# Editing a minibinder against an Actinomycetes phosphohydrolase

Our target was a phosphohydrolase from Actinomycetes.

Target sequence: MSADAPEFAREKHKGQEDKLKRDYFDAHLTPIAEAAAVFGPDAEAAGWLHDVIEDTRKASVPVTPESLLESGFAPLVVTAVESVSKQAGEPYNDLITRSCADPLGRLVKLVDNAWNITCNPSLARNEPDEAARLLRDKYFPARERLLASVGLSQDSPEMRAVQAVLDRHLARLEGAPISGTHLDL

Starting binder: MSKKQKKVKKKIKNLSKIEDAIEALKALIDIYDKSKNDPEEQKILEKYLDYIISKIRKLFKEEEKKKKKK

In silico complex, binder last:
């Protein structure tokens, strides 16, 4: 690949923080992209890039689908990134519909959704009402639609592999040891 | 009541520290993640979510008070 998706995303998100005040590249993009790699290298690349259009829209030099193509990213990856990038004024459910319609974008959005759910208890420690609102109104309904669009369930081998990657990253970010006995709930 | 629902119910009986309430939330999320498509089960889990969140809110306020005493 002539373009380096992790390095591109690192530069475009430099200084950005996630909801828990952690480095965006390390705490948001890395877990999602590495978990998306379960679905192959195109899904991984789209995972690295999945927020660059949305998060640079008001920057001095916005990232666009055209600029991603000019940077050498494959059209399939660029279309996937576009399919998961919220448009101005777009209702969230319409975004999920667009993501579900893209064969690569739906995989990336599913992993992004899974990471948000995985991190939700950490958010709840300081923002319990927001954490509950996000689960109830946003993350659980979207997961149901996304899983249906890819023909998987949460118990599918692919989703277990995704979750294993995400769980390792959560443990890394929170400094906790990884333990299989805590996953038997 | 399912085995998984009984596990969550047991965890919410003893929410004296915020870490316990966070663990209860993790357990509830796992059930949502792994549940069959069962709307009646999900209604019960919504009640547990409300309770757990209420406890987290209360315990968070108690920790904030302890910080201000220091």
């Amino acid at each position: 690949m002539s373009a380096d998706a992790p390095e591109f995303a690192r530069e475009k998100h430099k200084g950005q923080e996630d909801k828990l005040k952690r480095d965006y590249f390390d705490a948001h993009l890395t877990p999602i992209a590495e978990a998306a790699a379960v679905f192959g290298p195109d899904a991984e690349a789209a995972g690295w890039l999945h927020d660059v259009i949305e998060d640079t829209r008001k920057a001095s030099v916005p990232v666009t689908p055209e600029s991603l193509l000019e940077s050498g990213f494959a059209p399939l990856v660029v279309t996937a990134v576009e399919s998961v990038s919220k448009q101005a004024g777009e209702p969230y459910n319409d975004l999920i519909t667009r993501s579900c319609a893209d064969p690569l974008g739906r995989l990336v959005k599913l992993v992004d959704n899974a990471w948000n759910i995985t991190c939700n208890p950490s958010l709840a420690r300081n923002e319990p009402d927001e954490a509950a609102r996000l689960l109830r109104d946003k993350y659980f309904p979207a997961r149901e639609r996304l899983l249906a669009s890819v023909g998987l369930s949460q118990d599918s081998p692919e989703m277990r592999a995704v979750q294993a990657v995400l769980d390792r990253h959560l443990a890394r970010l929170e400094g906790a040891p990884i333990s299989g006995t805590h996953l038997d709930l | 009541m399912s085995k998984k629902q009984k596990k969550v119910k047991k965890k919410i009986k003893n929410l004296s520290k915020i870490e316990d309430a966070i663990e209860a939330l993790k357990a509830l999320i796992d059930i949502y993640d792994k549940s069959k498509n069962d709307p009646e089960e999900q209604k019960i889990l919504e009640k547990y979510l409300d309770y757990i969140i209420s406890k987290i809110r209360k315990l968070f306020k108690e920790e904030e008070k302890k910080k201000k005493k220091k």

Every structure and outcome here was predicted rather than measured, so treat the effects on binding as informed guesses.

## 1. L25V, R57E and E63R

We began with three edits to the binder. Leu25, in helix 2, rested on the target's Pro121. In helix 3, Arg57 formed a salt bridge with the target's Asp129, while Glu63 had no steady partner.

The candidate ranked far lower than its parent, the starting design, and was dropped. It had no reliable placement on the target. A shorter hydrophobic side chain or an acid facing Asp129 could have hurt, but we could not separate the effects.

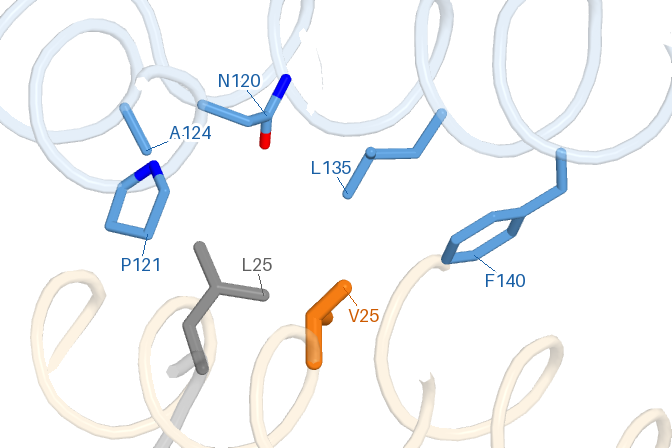
L25V near the target's Pro121, Ala124 and Leu135, with the old side chain gray, the new one orange and target residues blue. Throughout, dashed lines are the polar contacts of just the one model drawn; the description keeps to bonds found in a majority of the models.

## 2. I18P, D33Q and F60I

In helix 2, Ile18 touched the target's Arg125, and Asp33 paired with Arg143 while leaning on Gln154. Phe60, in helix 3, lay against the target's Asn126.

The modelled interface improved, and this candidate became the parent. Pro18 made no steady contact in this prediction. Gln33 packed against Arg143 and made a backbone hydrogen bond with Gln154, while Ile60 settled on Arg125 and Pro128. Closer packing may have outweighed the lost salt bridge, though no single edit could claim the gain.

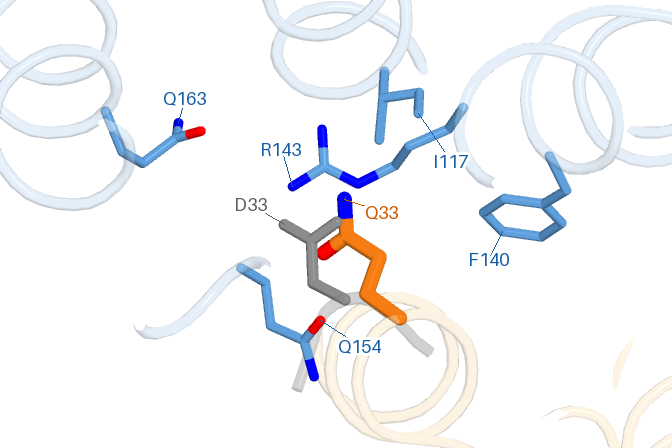
D33Q beside the target's Arg143 and Gln154.

## 3. I29R, E46P and I60V

Ile29, in helix 2, sat against a hydrophobic patch on the target: Pro121, Leu135 and Phe140. In helix 3, Glu46 paired with the target's Arg136, and Ile60 touched Arg125 and Pro128.

By the model, this candidate was much less likely to bind, and we kept the parent. No dependable pose emerged. Charge on a greasy patch, proline within a helix and a smaller side chain at 60 were all plausible liabilities.

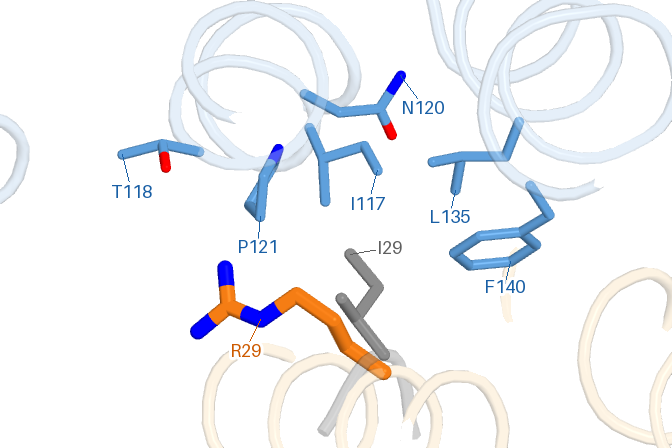
I29R, overlaid on the parent's pose, near the target's Pro121, Leu135 and Phe140.

## 4. Q33T, E46S and R57Y

Here the binder's Gln33 contacted the target's Arg143 and Gln154. Glu46 and Arg57 formed salt bridges with the target's Arg136 and Asp129, respectively.

The candidate scored far below the parent and was set aside. The model could not place it with confidence. Serine and tyrosine cannot form those salt bridges, and threonine has less reach than glutamine, so several losses may have added up.

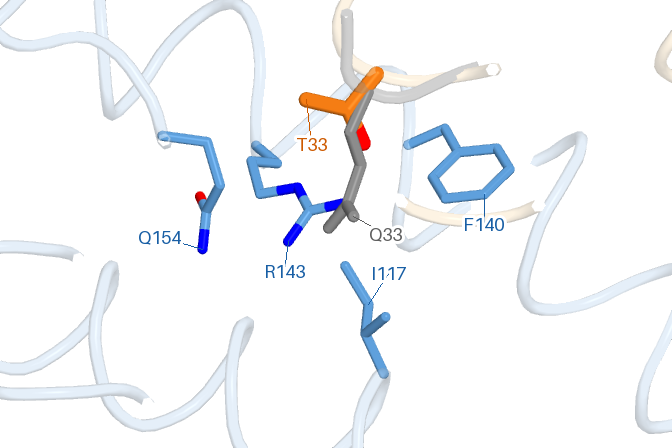
Q33T near the target's Phe140, Arg143 and Gln154.

## 5. I56L

Now consider a single edit. The binder's Ile56, in helix 3, packed against the target's Ala124 and Pro128.

Leucine was predicted to boost binding, and we carried it forward. It touched the same residues, so the contacts alone did not explain the gain. Leucine branches farther from the backbone and generally suits a helix better, which may have helped it settle against this nonpolar surface.

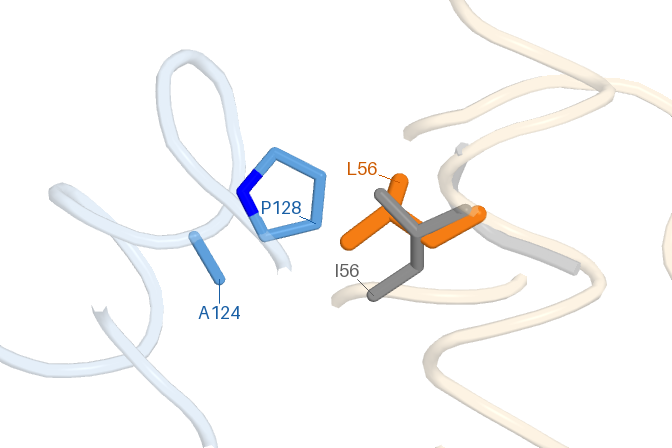
I56L beside the target's Ala124 and Pro128.

## 6. K10E, L28A and N37D

Neither Lys10, in helix 1, nor Leu28, in helix 2, touched the target steadily. Asn37, in the binder's loop, lay against the target's Glu144 and hydrogen-bonded to it.

The modelled interface deteriorated sharply, so the parent stayed. None of the new residues made steady contact. The binder's Lys36 picked up the target's Ser153, but its Asp50 lost a salt bridge with Arg136. Perhaps Glu144 repelled Asp37, or alanine at 28 left the binder's own helices less well supported.

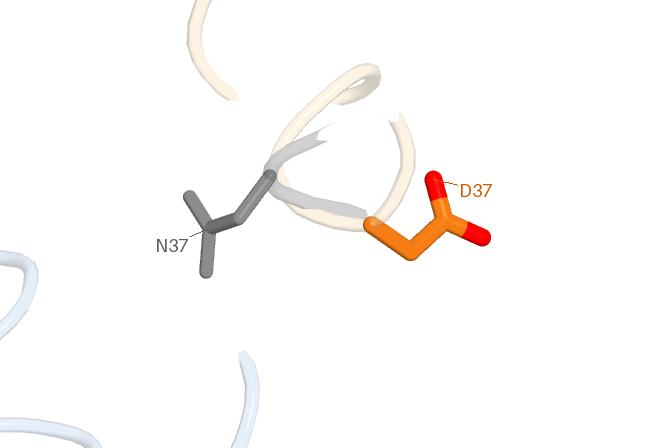
N37D, with the parent overlaid on the candidate's pose and no target residue near enough to draw.

## 7. L25Q, L49Y and L56M

Three binder leucines changed together. Leu25 touched the target's Pro121, Leu49 only grazed Ala132, Leu135 and Arg136 from helix 3, and Leu56 covered Ala124 and Pro128.

This candidate ranked far lower and was discarded. Without a trustworthy pose, we could only speculate. Glutamine may have been too polar for its spot, tyrosine too bulky, or methionine too flexible.

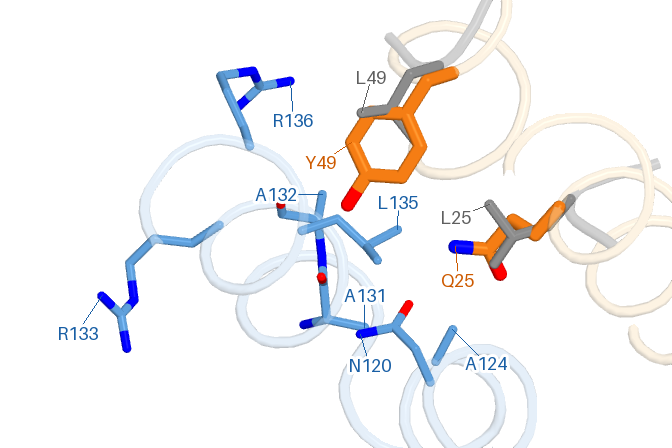
L25Q and L49Y, overlaid on the parent's pose, near the target's Ala124, Ala132, Leu135 and Arg136.

## 8. Q5V, A27L and D30N

These edits involved Gln5 in helix 1, and Ala27 and Asp30 in helix 2. None had a steady contact with the target.

The candidate scored above the parent and replaced it. The new side chains made no steady target contacts either, and the binder's Asn37 stopped packing against the target's Glu144. The contacts left the gain unexplained, although a change in the binder's own packing or charge was conceivable.

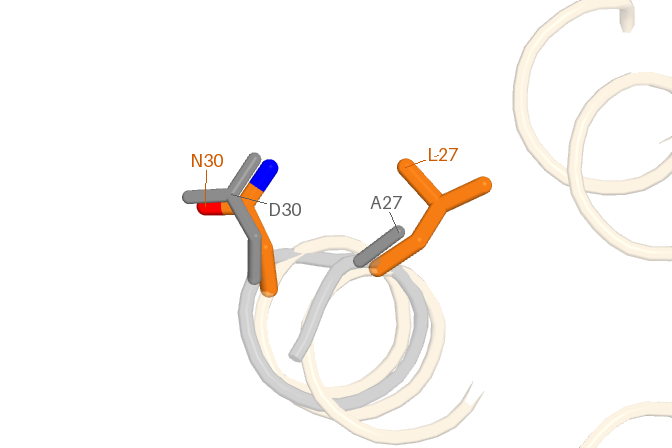
D30N and A27L, with no target residue close enough to show.

## 9. Y32W

The binder's Tyr32, in helix 2, packed against the target's Phe140, one aromatic ring on another.

With tryptophan, the ranking was essentially unchanged, and we retained tyrosine. Trp32 also lay against Phe140. Apparently the site had room for a larger ring system but offered no reward for it.

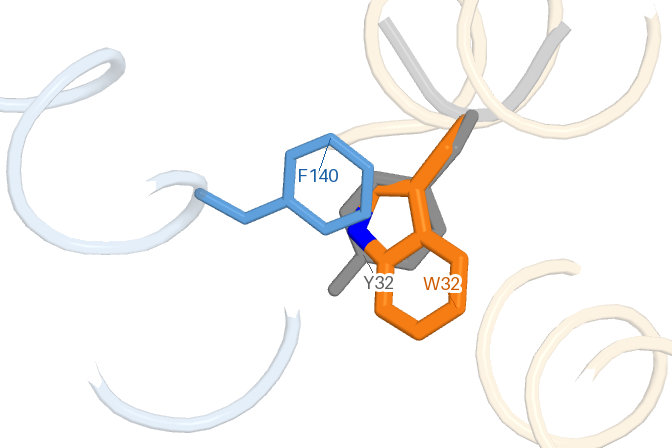
Y32W next to the target's Phe140.

## 10. K26M

Also in helix 2, the binder's Lys26 rested against the target's Pro121.

The candidate scored about level with the parent, so lysine stayed. Methionine kept the contact with Pro121. That suggested that the nonpolar stretch of the side chain did the work here, with little need for lysine's charge.

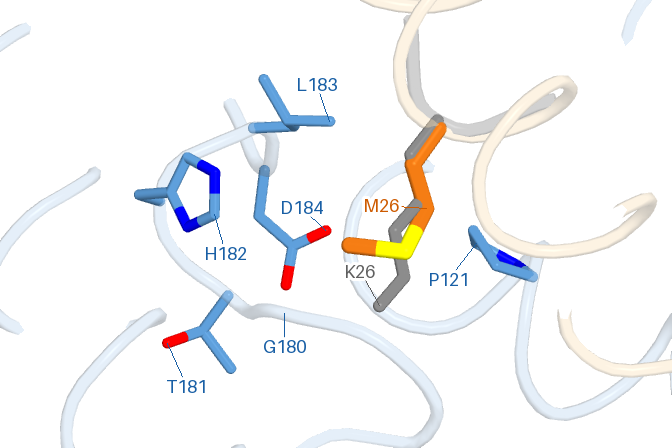
K26M near the target's Pro121 and His182.

## 11. Y32F, Q42N and D50Y

Tyr32 touched the target's Phe140. In helix 3, Gln42 hydrogen-bonded to the target's Glu144, and Asp50 formed a salt bridge with Arg136.

Together, the edits were predicted to diminish binding greatly, and none was kept. Phe32 still touched Phe140, adding Arg143 and a backbone hydrogen bond with Gln154, but Asn42 and Tyr50 had no steady partners. Elsewhere, the binder's Lys26, Ile29 and Gln33 reached the target's Glu174, Ile117 and Ala114, respectively. The binder seemed to have shifted, with the new contacts failing to make up for the lost polar ones.

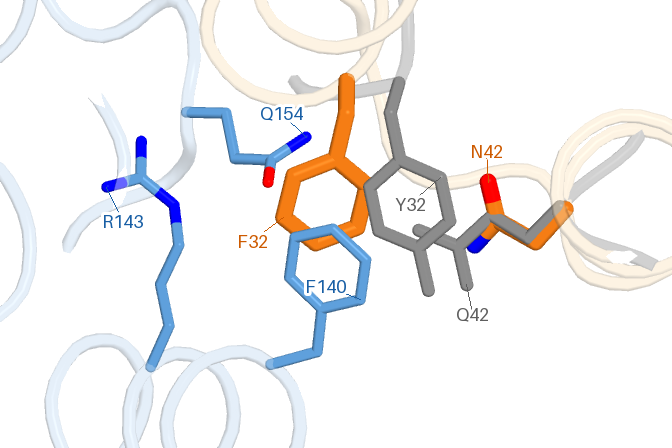
Y32F and Q42N near the target's Phe140, Arg143 and Gln154, with the parent overlaid on the candidate's pose.

## 12. E19D, R57E and E63Q

By now both Glu19, in helix 2, and Glu63, in helix 3, formed salt bridges with the target's Arg125. Arg57 still paired with the target's Asp129.

This candidate ranked lower, and the parent remained. Asp19 preserved its salt bridge, whereas Gln63 lost contact. Glu57 touched Pro128 but brought negative charge close to Asp129. The binder's Pro18, which in this parent rested on Arg125, came away, as did Ile60 from Pro128. Poorer charge matching probably loosened this end of the interface.

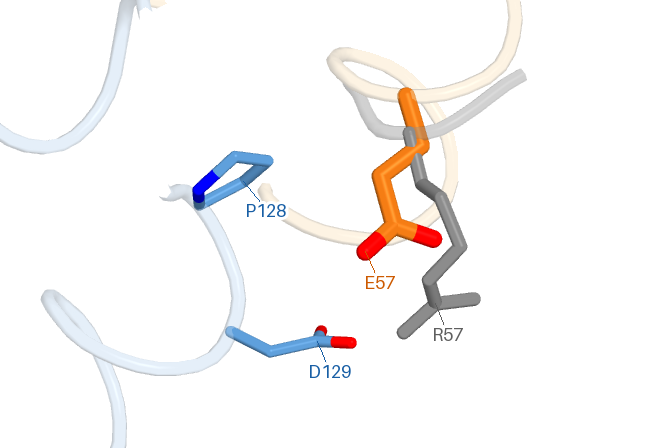
R57E beside the target's Pro128 and Asp129.

## 13. Y32R

We returned to the binder's Tyr32 and its contact with the target's Phe140.

Arginine made the candidate far less likely to bind, by the model, and it was rejected. Arg32 still touched Phe140 and even formed a salt bridge with Glu144, while the binder's Ile60 lost Pro128. Since tryptophan had been tolerated, an aromatic face probably mattered more here than an added charge pair.

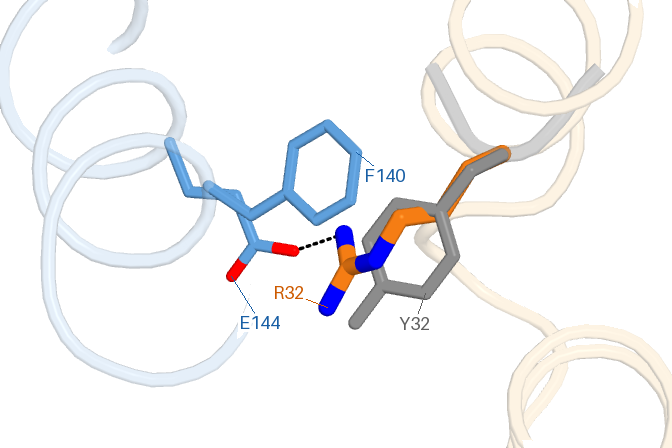
Y32R with the target's Phe140 and Glu144.

## 14. R57Y

This edit was now tried alone, replacing the binder's Arg57, the salt-bridge partner of the target's Asp129.

The modelled interface deteriorated badly, and we kept arginine. Tyr57 packed against Pro128, but the salt bridge was gone. Every candidate carrying tyrosine or glutamate here had scored below its parent, which pointed to a need for positive charge opposite Asp129.

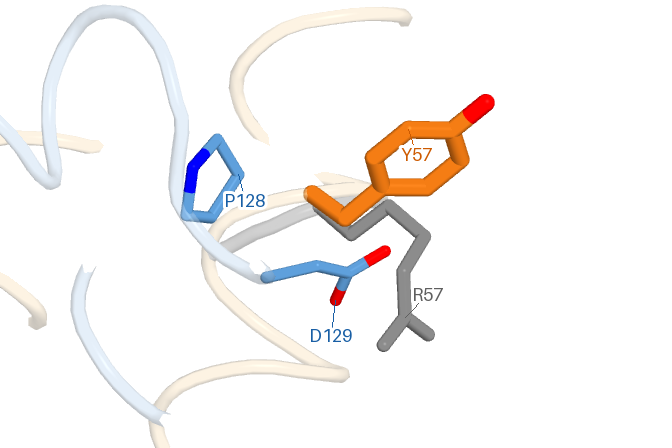
R57Y near the target's Pro128 and Asp129.

## 15. E63L

Farther along helix 3, the binder's Glu63 paired with the target's Arg125.

The candidate scored below the parent and went no further. Leu63 found no steady contact. The binder's Pro18 and Glu19 also lost Arg125, which now lay near the like charge of the binder's Lys26. Glu63 may therefore have held that arginine where other binder residues could reach it.

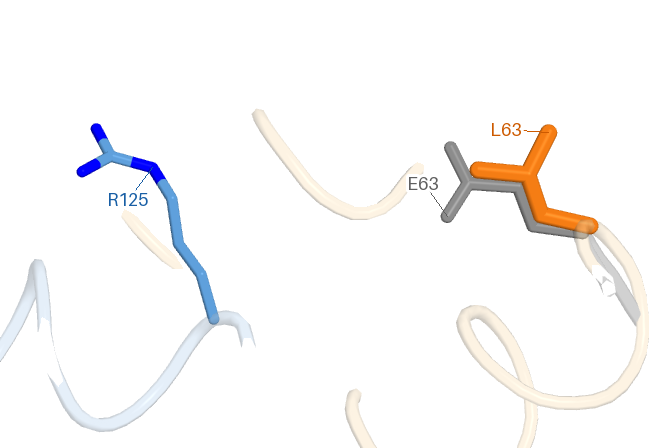
E63L and the target's Arg125.

## 16. K36R

In the binder's loop, Lys36 lay against the target's Glu144.

Arginine left predicted binding about where it was, and the edit was not adopted. Arg36 touched the target's Leu147 instead. This loop position seemed to accept either long, basic side chain, trading one contact for another.

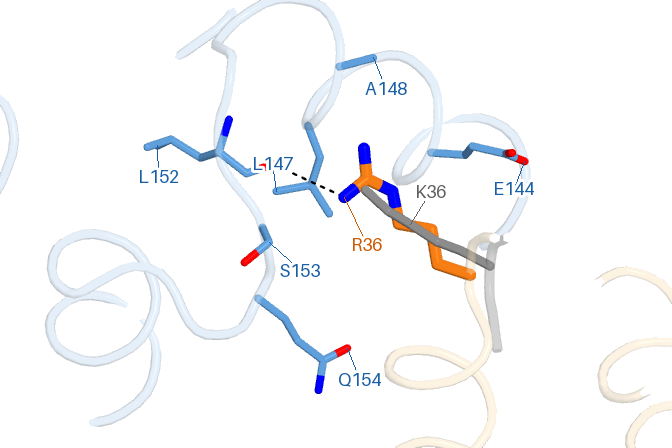
K36R near the target's Glu144 and Leu147.

## 17. L25V

The binder's Leu25, which packed against the target's Pro121, was changed to valine with no accompanying edits.

The candidate ranked lower, so leucine stayed. Val25 still touched Pro121, but the binder's Ile29 lost the target's Phe140. The shorter, beta-branched side chain may have altered how helix 2 sat on the hydrophobic patch.

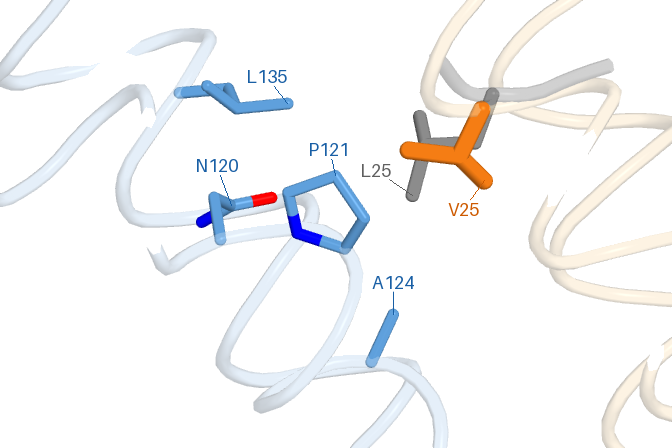
L25V beside the target's Pro121, Ala124 and Leu135.

## What the predictions favored

The best design was candidate 8, carrying Q5V, I18P, A27L, D30N, D33Q, I56L and F60I. It ranked far higher than the starting binder, with a confidently predicted interface.

Final sequence: MSKKVKKVKKKIKNLSKPEDAIEALKLLINIYQKSKNDPEEQKILEKYLDYIISKLRKLIKEEEKKKKKK

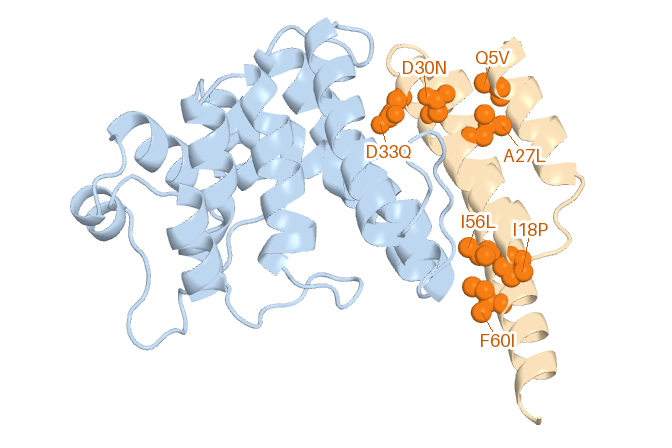
The whole final complex, with the target pale blue, the binder pale orange and side chains that differ from the start as orange spheres.

So what did this target want? The predictions favored hydrophobic side chains along binder helices 2 and 3. Ile22, Leu25 and Ile29 covered the target's Pro121 and its surroundings, while Ile53, Leu56 and Ile60 gathered around Pro128. Leucine was preferred to valine at 25 and to isoleucine at 56. Binder position 32 did best with tyrosine or tryptophan against Phe140, whereas 26 and 36 each tolerated another long side chain.

Around that packing, the predictions favored complementary charges, most clearly the binder's Arg57 opposite Asp129 and its Glu63 opposite Arg125. The binder's Glu19 also paired with Arg125, Asp50 with Arg136 and Gln42 with Glu144, while Gln33 lay on Arg143, though these were never tested singly.

The changes to avoid, by the model, were removing the charge at 57 or 63, shortening Leu25 and putting arginine at 32. Grouped edits also cautioned, less firmly, against charge at 29, proline at 46 and acids facing the target's acids.